# Fitting a helical minibinder to an O-methyltransferase

This site on an O-methyltransferase from leotiomyceta poses a problem of mixed chemistry. Its helices present oily and aromatic side chains alongside serines, acids and exposed backbone. A binder has to cover the greasy parts without stranding polar groups away from water.

The target sequence is: MRDKFIALDQDKCHFIYQLCFATGAKTIVEAGTSYGVSTIYLALAVASNIATFGGVGKVIGTEHEPGKAAQARRYWEECGSSIGDVIELREGDLLETLRHDLGTIDMLLLDIWAPLALPVLKLVQPAMRSGAVVITDNTSGASARYKDLLGYLRAPDSGFRNLTLPYSKGLEMSVYLPNQTQ

The starting design, a 74-residue minibinder with three helices, is: GTTVEEVDEKLENFIRRVREVADALSESKSSGADLSALLARLKEEAHQALMDFVELVAQGAEETGTDDDYDRYF

In silico complex, binder last:
């Protein structure tokens, strides 16, 4: 019951929502969809950006638990087709479901079990455009569990420019700029 | 303290406000009408409803002493 209401801190949610508008994000991968509450505001931002700037886009969610996936789909149905139609939920092991058909990714949200974060980033990174953003929660609070991810992101030739935002327990913002690592 | 019923009510209000934005986006597309002022207001209301929901969840977690890391891996 309580896990239905797990969400990012209010200020972090506000930042991510604003960032979607500031970047004009239209295609987002959410690694760790859970009950799909955060997915709703990502989809709202994507639908709004498509309406404003044209083009196409989607929110690609990931969830392996059938009960959570079923509840998420019920919430999205209640939001209406303009929201539900931009969400593509990939059920199953995200290390398998994210291997294909990502298109061009504007934003990756890493909200999963920390040891899986780097493997997921490596699956998504080839589809990320220059200027795409990776957001990782709790990177200061769980820095030991994020050791592999942070080591990769902060390496001089990774292609990422990183900023640890001073939210509680940290929020890592990583901008993908592969042409500028040389 | 914060109850599951109160959290559920805030979530349903957020969903309802999102539905209002979705309907206005659909109306704007189908009619060609300029609904930008209405959409700006409805988006702000949906945003505020989200913030109210997240704040209430955070208050409930603080009251129980729930660890964010523990809650996230489920």
């Amino acid at each position: 019951m309580r896990d239905k209401f797990i969400a990012l801190d209010q200020d972090k949610c506000h930042f991510i929502y604003q960032l979607c508008f500031a970047t004009g994000a239209k295609t987002i991968v959410e690694a760790g969809t859970s009950y799909g509450v955060s997915t709703i505001y990502l989809a709202l931002a994507v639908a709004s950006n498509i309406a404003t700037f044209g083009g196409v886009g989607k929110v690609i969610g990931t969830e392996h638990e059938p009960g959570k996936a079923a509840q998420a789909r019920r919430y999205w149905e209640e939001c209406g087709s303009s929201i539900g139609d931009v969400i593509e939920l990939r059920e199953g092991d995200l290390l398998e479901t994210l291997r294909h058909d990502l298109g061009t990714i504007d934003m990756l949200l890493l909200d999963i079990w920390a040891p899986l974060a780097l493997p997921v980033l490596k699956l998504v990174q080839p589809a990320m455009r220059s200027g795409a953003v990776v957001i990782t929660d709790n990177t200061s609070g769980a820095s030991a569990r994020y050791k592999d991810l942070l080591g990769y992101l902060r390496a001089p030739d990774s292609g990422f420019r990183n900023l640890t935002l001073p939210y509680s327990k940290g929020l890592e913002m990583s901008v993908y700029l592969p042409n500028q690592t040389q | 303290g914060t109850t599951v019923e109160e959290v559920d009510e805030k979530l349903e209000n957020f969903i309802r406000r999102v539905r209002e934005v979705a309907d206005a986006l659909s109306e704007s597309k189908s009619s060609g009408a300029d609904l930008s002022a209405l959409l700006a207001r409805l988006k702000e209301e949906a945003h505020q409803a989200l913030m109210d929901f997240v704040e209430l969840v955070a208050q409930g977690a603080e009251e129980t002493g729930t660890d964010d890391d523990y809650d996230r891996y489920f």

Every structure and binding outcome here comes from prediction, and none has been measured. Each round edits the best design so far, called the parent, and is ranked against it.

1. E12R with F53H is predicted to bind far worse than the parent. On the parent's first helix, Glu12 sits near the like-charged target Glu78, while Phe53 on its second helix rests against target Val37. The variant cannot be placed reliably on the target. Arginine should relieve the charge repulsion, so the more polar ring at position 53 is a plausible culprit, but the two effects cannot be separated. Neither edit is kept.

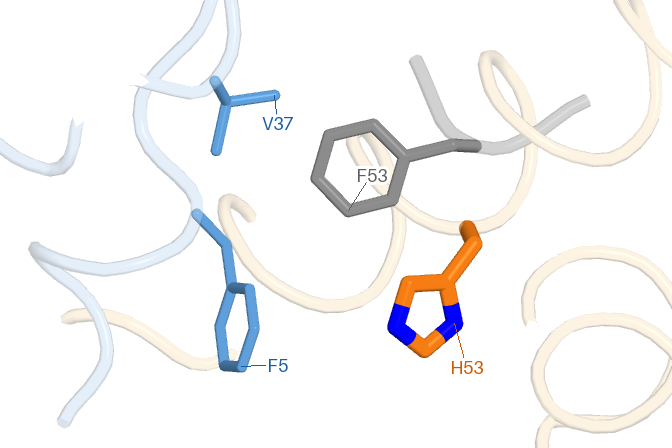
F53H near target Phe5 and Val37, with the variant laid onto the parent's pose, the old side chain in gray, the new one in orange and target residues in blue. Dashes in these pictures mark polar contacts in a single prediction; the text goes by what most predictions agree on, which may be fewer bonds.

2. With L25S and H47S, the binder is predicted to hold the target much less firmly. Binder Leu25 originally touches target Ala47, and binder His47 lies against target His14 and Tyr17. No convincing bound arrangement emerges with the serines, possibly because they are too small and polar to cover those surfaces. The parent stays.

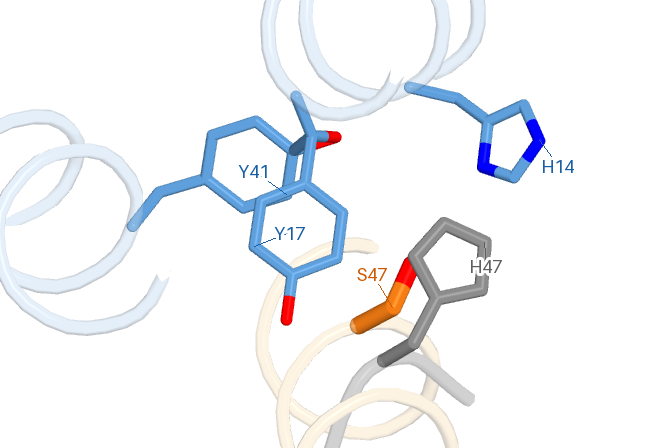
H47S beside target His14, Tyr17 and Tyr41.

3. The variant carrying V4M and L25F has lower predicted affinity than the parent. Binder Val4 meets target Met1 and Phe5, whereas methionine there finds no consistent partner. Binder Phe25 keeps leucine's contact with target Ala47 and also reaches target Ser48 and Ala51. The wider reach may not make up for the loss at position 4, and both edits are dropped.

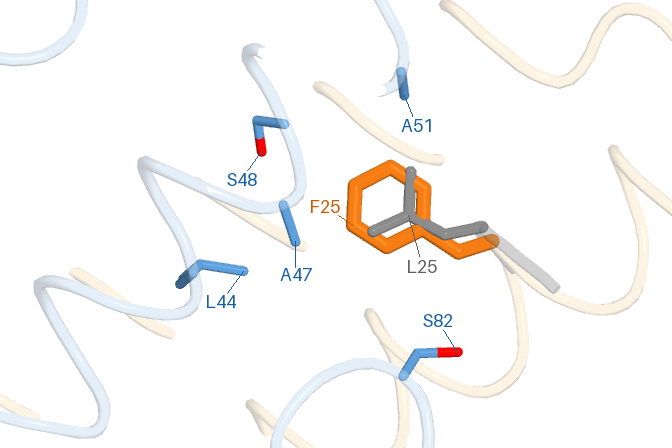
L25F among target Leu44, Ala47, Ser48, Ala51 and Ser82.

4. A22S is a large predicted improvement on the parent. Ala22, on the binder's first helix, touches target Ile83 and hydrogen-bonds through its own backbone to target Ser82. Serine keeps the Ile83 contact, adds target Gly80, and hydrogen-bonds to the backbone of target Ser81 and Ser82. A small hydroxyl probably suits this turn between target helices because it can satisfy exposed backbone without crowding it. The binder also shifts: its Ser26 gains a hydrogen bond to target Ser82, while its Lys43 loses one to target Ser48. A22S is carried forward.

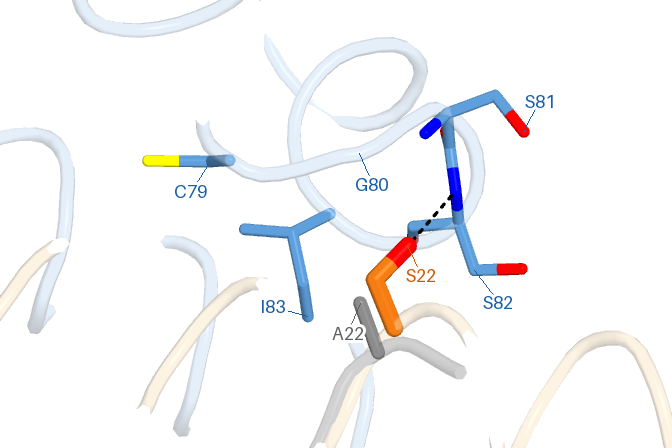
A22S beside the target stretch from Cys79 to Ile83.

5. F14I with R19N comes out far worse than the parent in predicted binding. Binder Phe14 leans on target Ile40, and binder Arg19 hydrogen-bonds to the backbone of target Glu78 while lying along Cys79 and Gly80. Both replacements are shorter and may fall short of these partners, though the variant's placement is too uncertain to tell. Both are discarded.

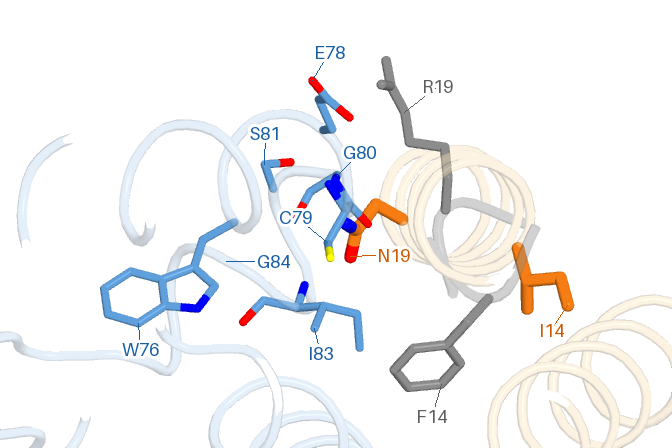
R19N and F14I laid onto the parent's pose, with target residues including Glu78, Cys79, Gly80 and Ile83.

6. With S22I and M51T, the binder's modelled grip is much weaker. The parent uses Ser22 to bond to the target backbone and Met51, on its second helix, to contact target Gln10 and Cys13. The variant has no dependable binding position. Isoleucine lacks the hydroxyl and adds branched bulk at the turn, which could explain the drop, but threonine may contribute too. The parent stands.

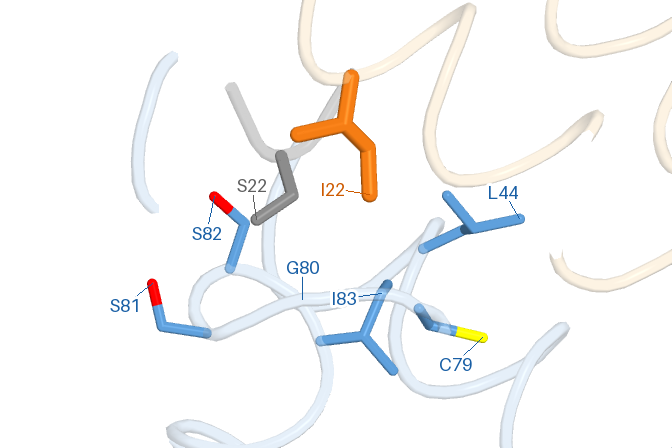
S22I with target Leu44 and the stretch from Cys79 to Ile83.

7. The L11S variant has far lower predicted affinity than the parent. Leu11, on the binder's first helix, bridges target Val37 and Tyr75, while serine makes no lasting contact. The binder shifts and loses contacts elsewhere, including that of its Leu50 with target Cys13. This single edit suggests that nonpolar bulk at position 11 helps seat the whole interface. Leucine stays.

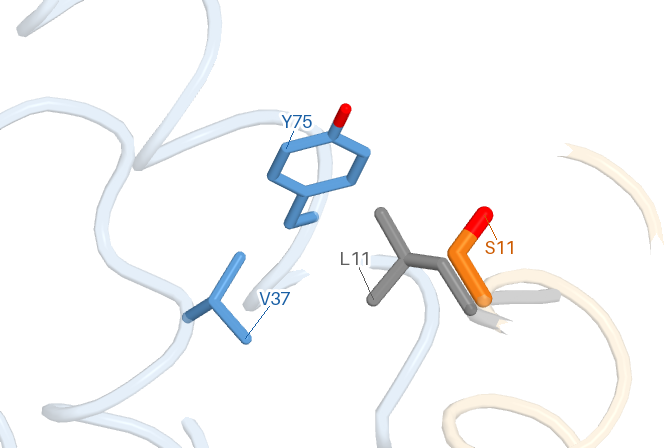
L11S beside target Val37 and Tyr75.

8. V21Y with L50Y is a predicted improvement on the parent. Binder Tyr21 retains valine's contact with target Leu44 and extends to Ile83. Binder Tyr50 retains leucine's contacts with target Cys13 and Tyr41 and adds Val37 and Ser38. Binder Ser22 also gains backbone partners in target Cys79 and Ile83. The larger rings plausibly fill spare room, though neither can be credited alone. Both are carried forward.

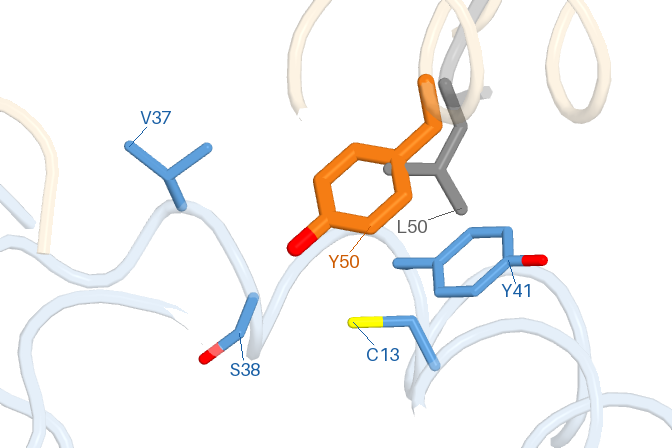
L50Y among target Cys13, Val37, Ser38 and Tyr41.

9. Y50F is about equivalent to the parent in predicted binding. Without its hydroxyl, the ring still meets target Cys13, Ser38 and Tyr41, although it no longer touches Val37. The hydroxyl therefore looks dispensable. With no clear gain, the binder keeps Tyr50.

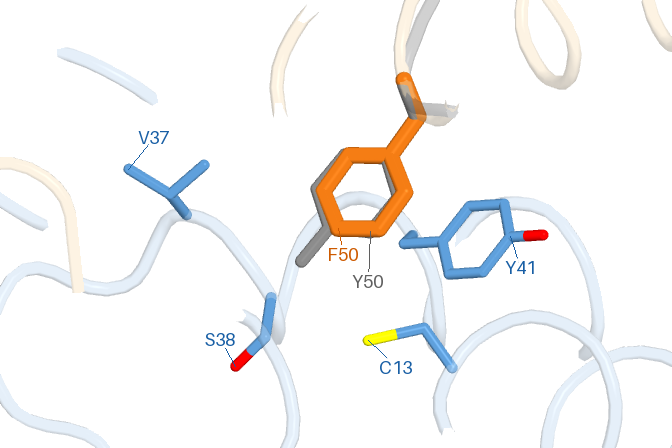
Y50F among target Cys13, Val37, Ser38 and Tyr41.

10. With S26H and R72F, the binder is expected to hold on about as firmly as the parent. Binder Ser26 hydrogen-bonds to target Ser82, and histidine maintains a link through its own backbone. On the binder's third helix, Arg72 only grazes target Tyr35 and Tyr75, and phenylalanine finds no regular partner. The binder shifts, but neither original side chain seems essential. The edits are not kept.

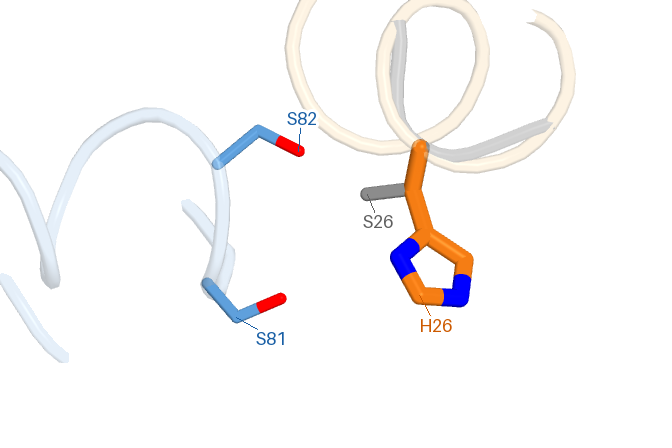
S26H next to target Ser81 and Ser82.

11. The L25Q variant has predicted affinity similar to the parent's. Binder Leu25 now rests on target Ser82, and glutamine keeps that contact while adding a hydrogen bond. However, the binder moves, and its Ser22 loses bonds to the backbone of target Cys79 and Ile83. Gains and losses may cancel, and leucine remains.

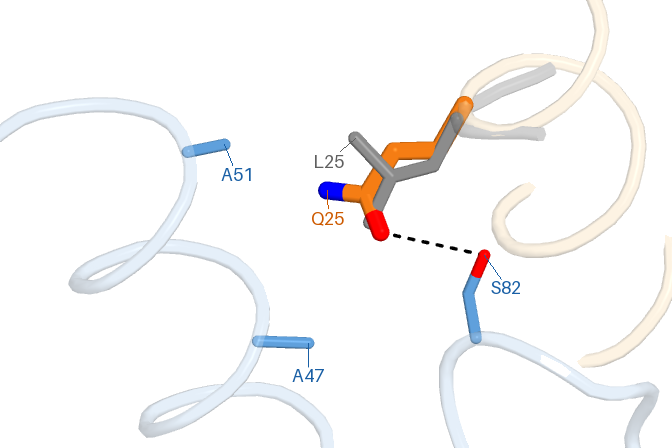
L25Q near target Ala47, Ala51 and Ser82.

12. F14L brings no real predicted change from the parent. Binder Phe14 lies against target Ile40 and Tyr41, whereas leucine merely brushes Val37. The binder resettles with its Val7, Leu11 and Phe53 against target Phe5, which may compensate for the missing ring. Phe14 is retained.

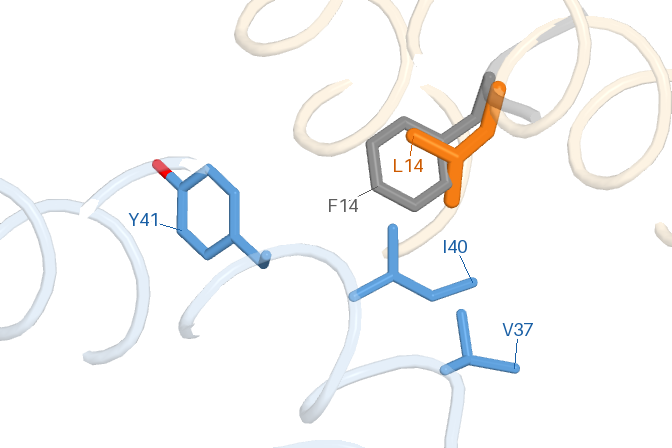
F14L near target Val37, Ile40 and Tyr41.

13. K43L with Y50F is computed to bind about as well as the parent. On the binder's second helix, Lys43 contacts target Phe21 and Leu44 and again hydrogen-bonds to Ser48. Leucine keeps only the nonpolar contacts, suggesting that it can stand in for lysine's carbon chain. Binder Phe50 has the same neighbors as the tyrosine it replaces. The parent is unchanged.

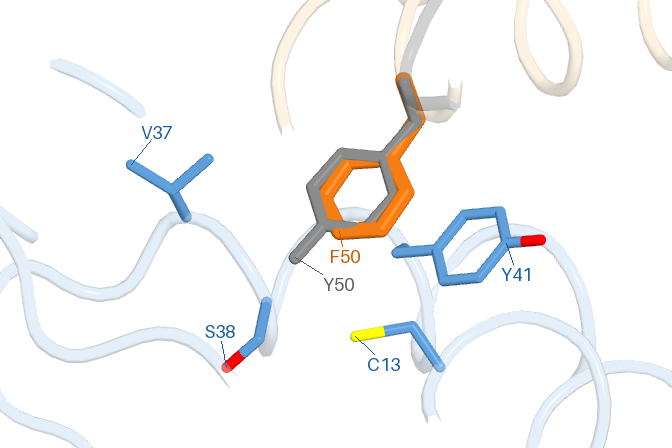
Y50F with target Cys13, Val37, Ser38 and Tyr41.

14. With R72M, the predicted hold on the target is about as firm as before. The binder shifts, and position 72 trades arginine's glancing contacts with target Tyr35 and Tyr75 for methionine against target Trp113. Methionine generally pairs well with aromatic rings, but here that brings no evident net benefit. The edit is set aside.

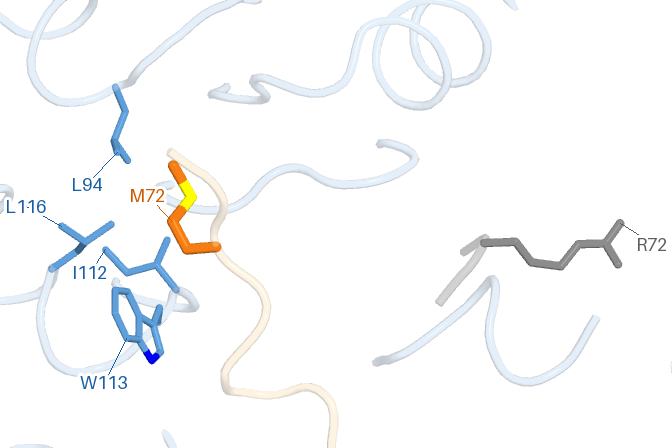
R72M near target Leu94, Ile112, Trp113 and Leu116, with the parent laid onto the new pose.

15. The variant with L11I and D71M is close to the parent in modelled affinity. Binder Ile11 spans target Val37 and Tyr75 just as leucine does, consistent with a need for nonpolar bulk that either shape can meet. Binder Asp71 only skims target Ile6 and Tyr35, and methionine is similarly marginal beside target Lys4 and Ile6. Neither edit is adopted.

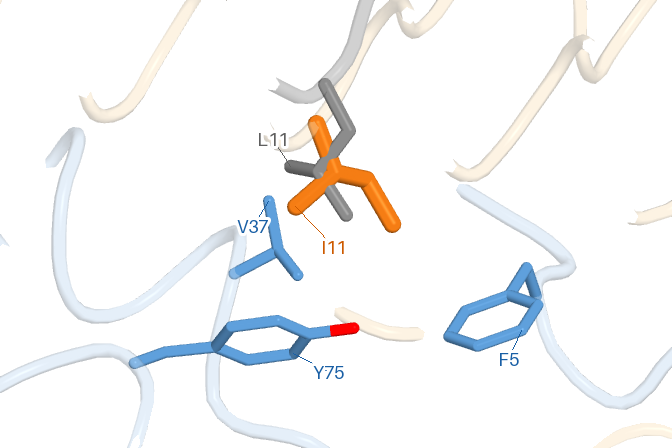
L11I among target Phe5, Val37 and Tyr75.

16. M51L leaves predicted binding essentially unchanged. Leucine preserves methionine's contacts with target Gln10 and His14 but does not reach target Tyr41. The hydrogen bond to Gln10 also survives, as it comes from the binder's backbone. Either nonpolar side chain seems adequate, and the binder keeps Met51.

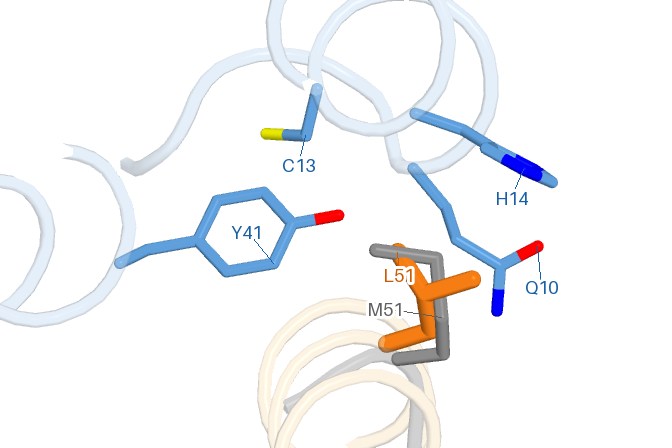
M51L beside target Gln10, Cys13, His14 and Tyr41.

17. K43L with D69W is predicted to bind better than the parent. Binder Leu43 keeps lysine's contacts with target Phe21 and Leu44 and gives up Ser48. Position 69, on the binder's third helix, has no persistent target partner as either aspartate or tryptophan. Elsewhere, binder Phe14 and Val18 gain contact with target Leu44, but they also do so in round 13, where K43L with Y50F brings no gain. The contacts thus leave this improvement unexplained. Both edits are kept.

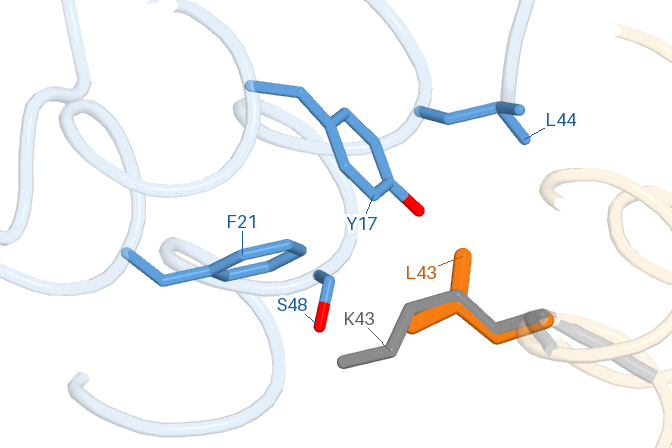
K43L among target Tyr17, Phe21, Leu44 and Ser48.

The best design overall is the round 17 variant, which carries V21Y, A22S, K43L, L50Y and D69W. It is predicted to bind far better than the start, with a confidently modelled interface.

Its sequence is: GTTVEEVDEKLENFIRRVREYSDALSESKSSGADLSALLARLLEEAHQAYMDFVELVAQGAEETGTDDWYDRYF

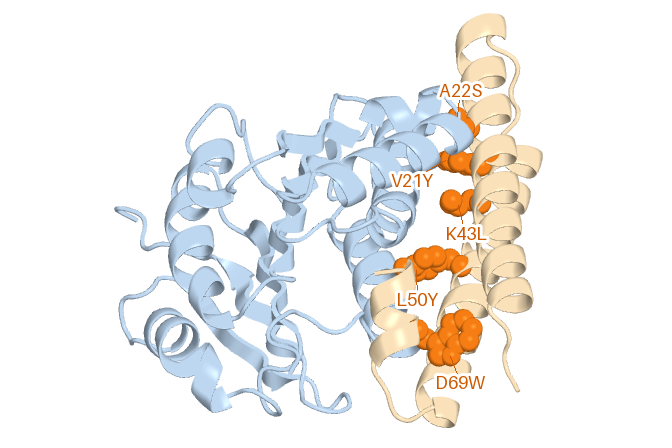
The whole final complex, with the target in pale blue, the binder in pale orange and side chains that differ from the start as orange spheres.

For this target, the predictions favor a broad nonpolar face with a small hydrogen-bonding residue at its edge. On the binder's first helix, Leu11, Phe14, Ile15, Val18 and Tyr21 cover target Val37, Ile40, Leu44, Tyr75 and Ile83. Position 11 accepts leucine or isoleucine, and position 14 tolerates leucine. The clearest single gain comes from serine at binder position 22, facing the target backbone from Cys79 to Ile83, with binder Arg19 bonding to the backbone nearby.

On the second helix, the favored binder has tyrosine or phenylalanine at position 50, methionine or leucine at 51, and leucine or lysine at 43. It retains His47 against target His14, Tyr17 and Tyr41, and Phe53 against target Val37. Its third helix tolerates varied side chains, with Trp69 supported only in combination with Leu43.

The predictions argue against a small polar residue at binder position 11. Paired edits also suggest caution about branched bulk at 22 and about shrinking several interface side chains at once. An extra contact at the rim is not enough by itself to raise predicted affinity.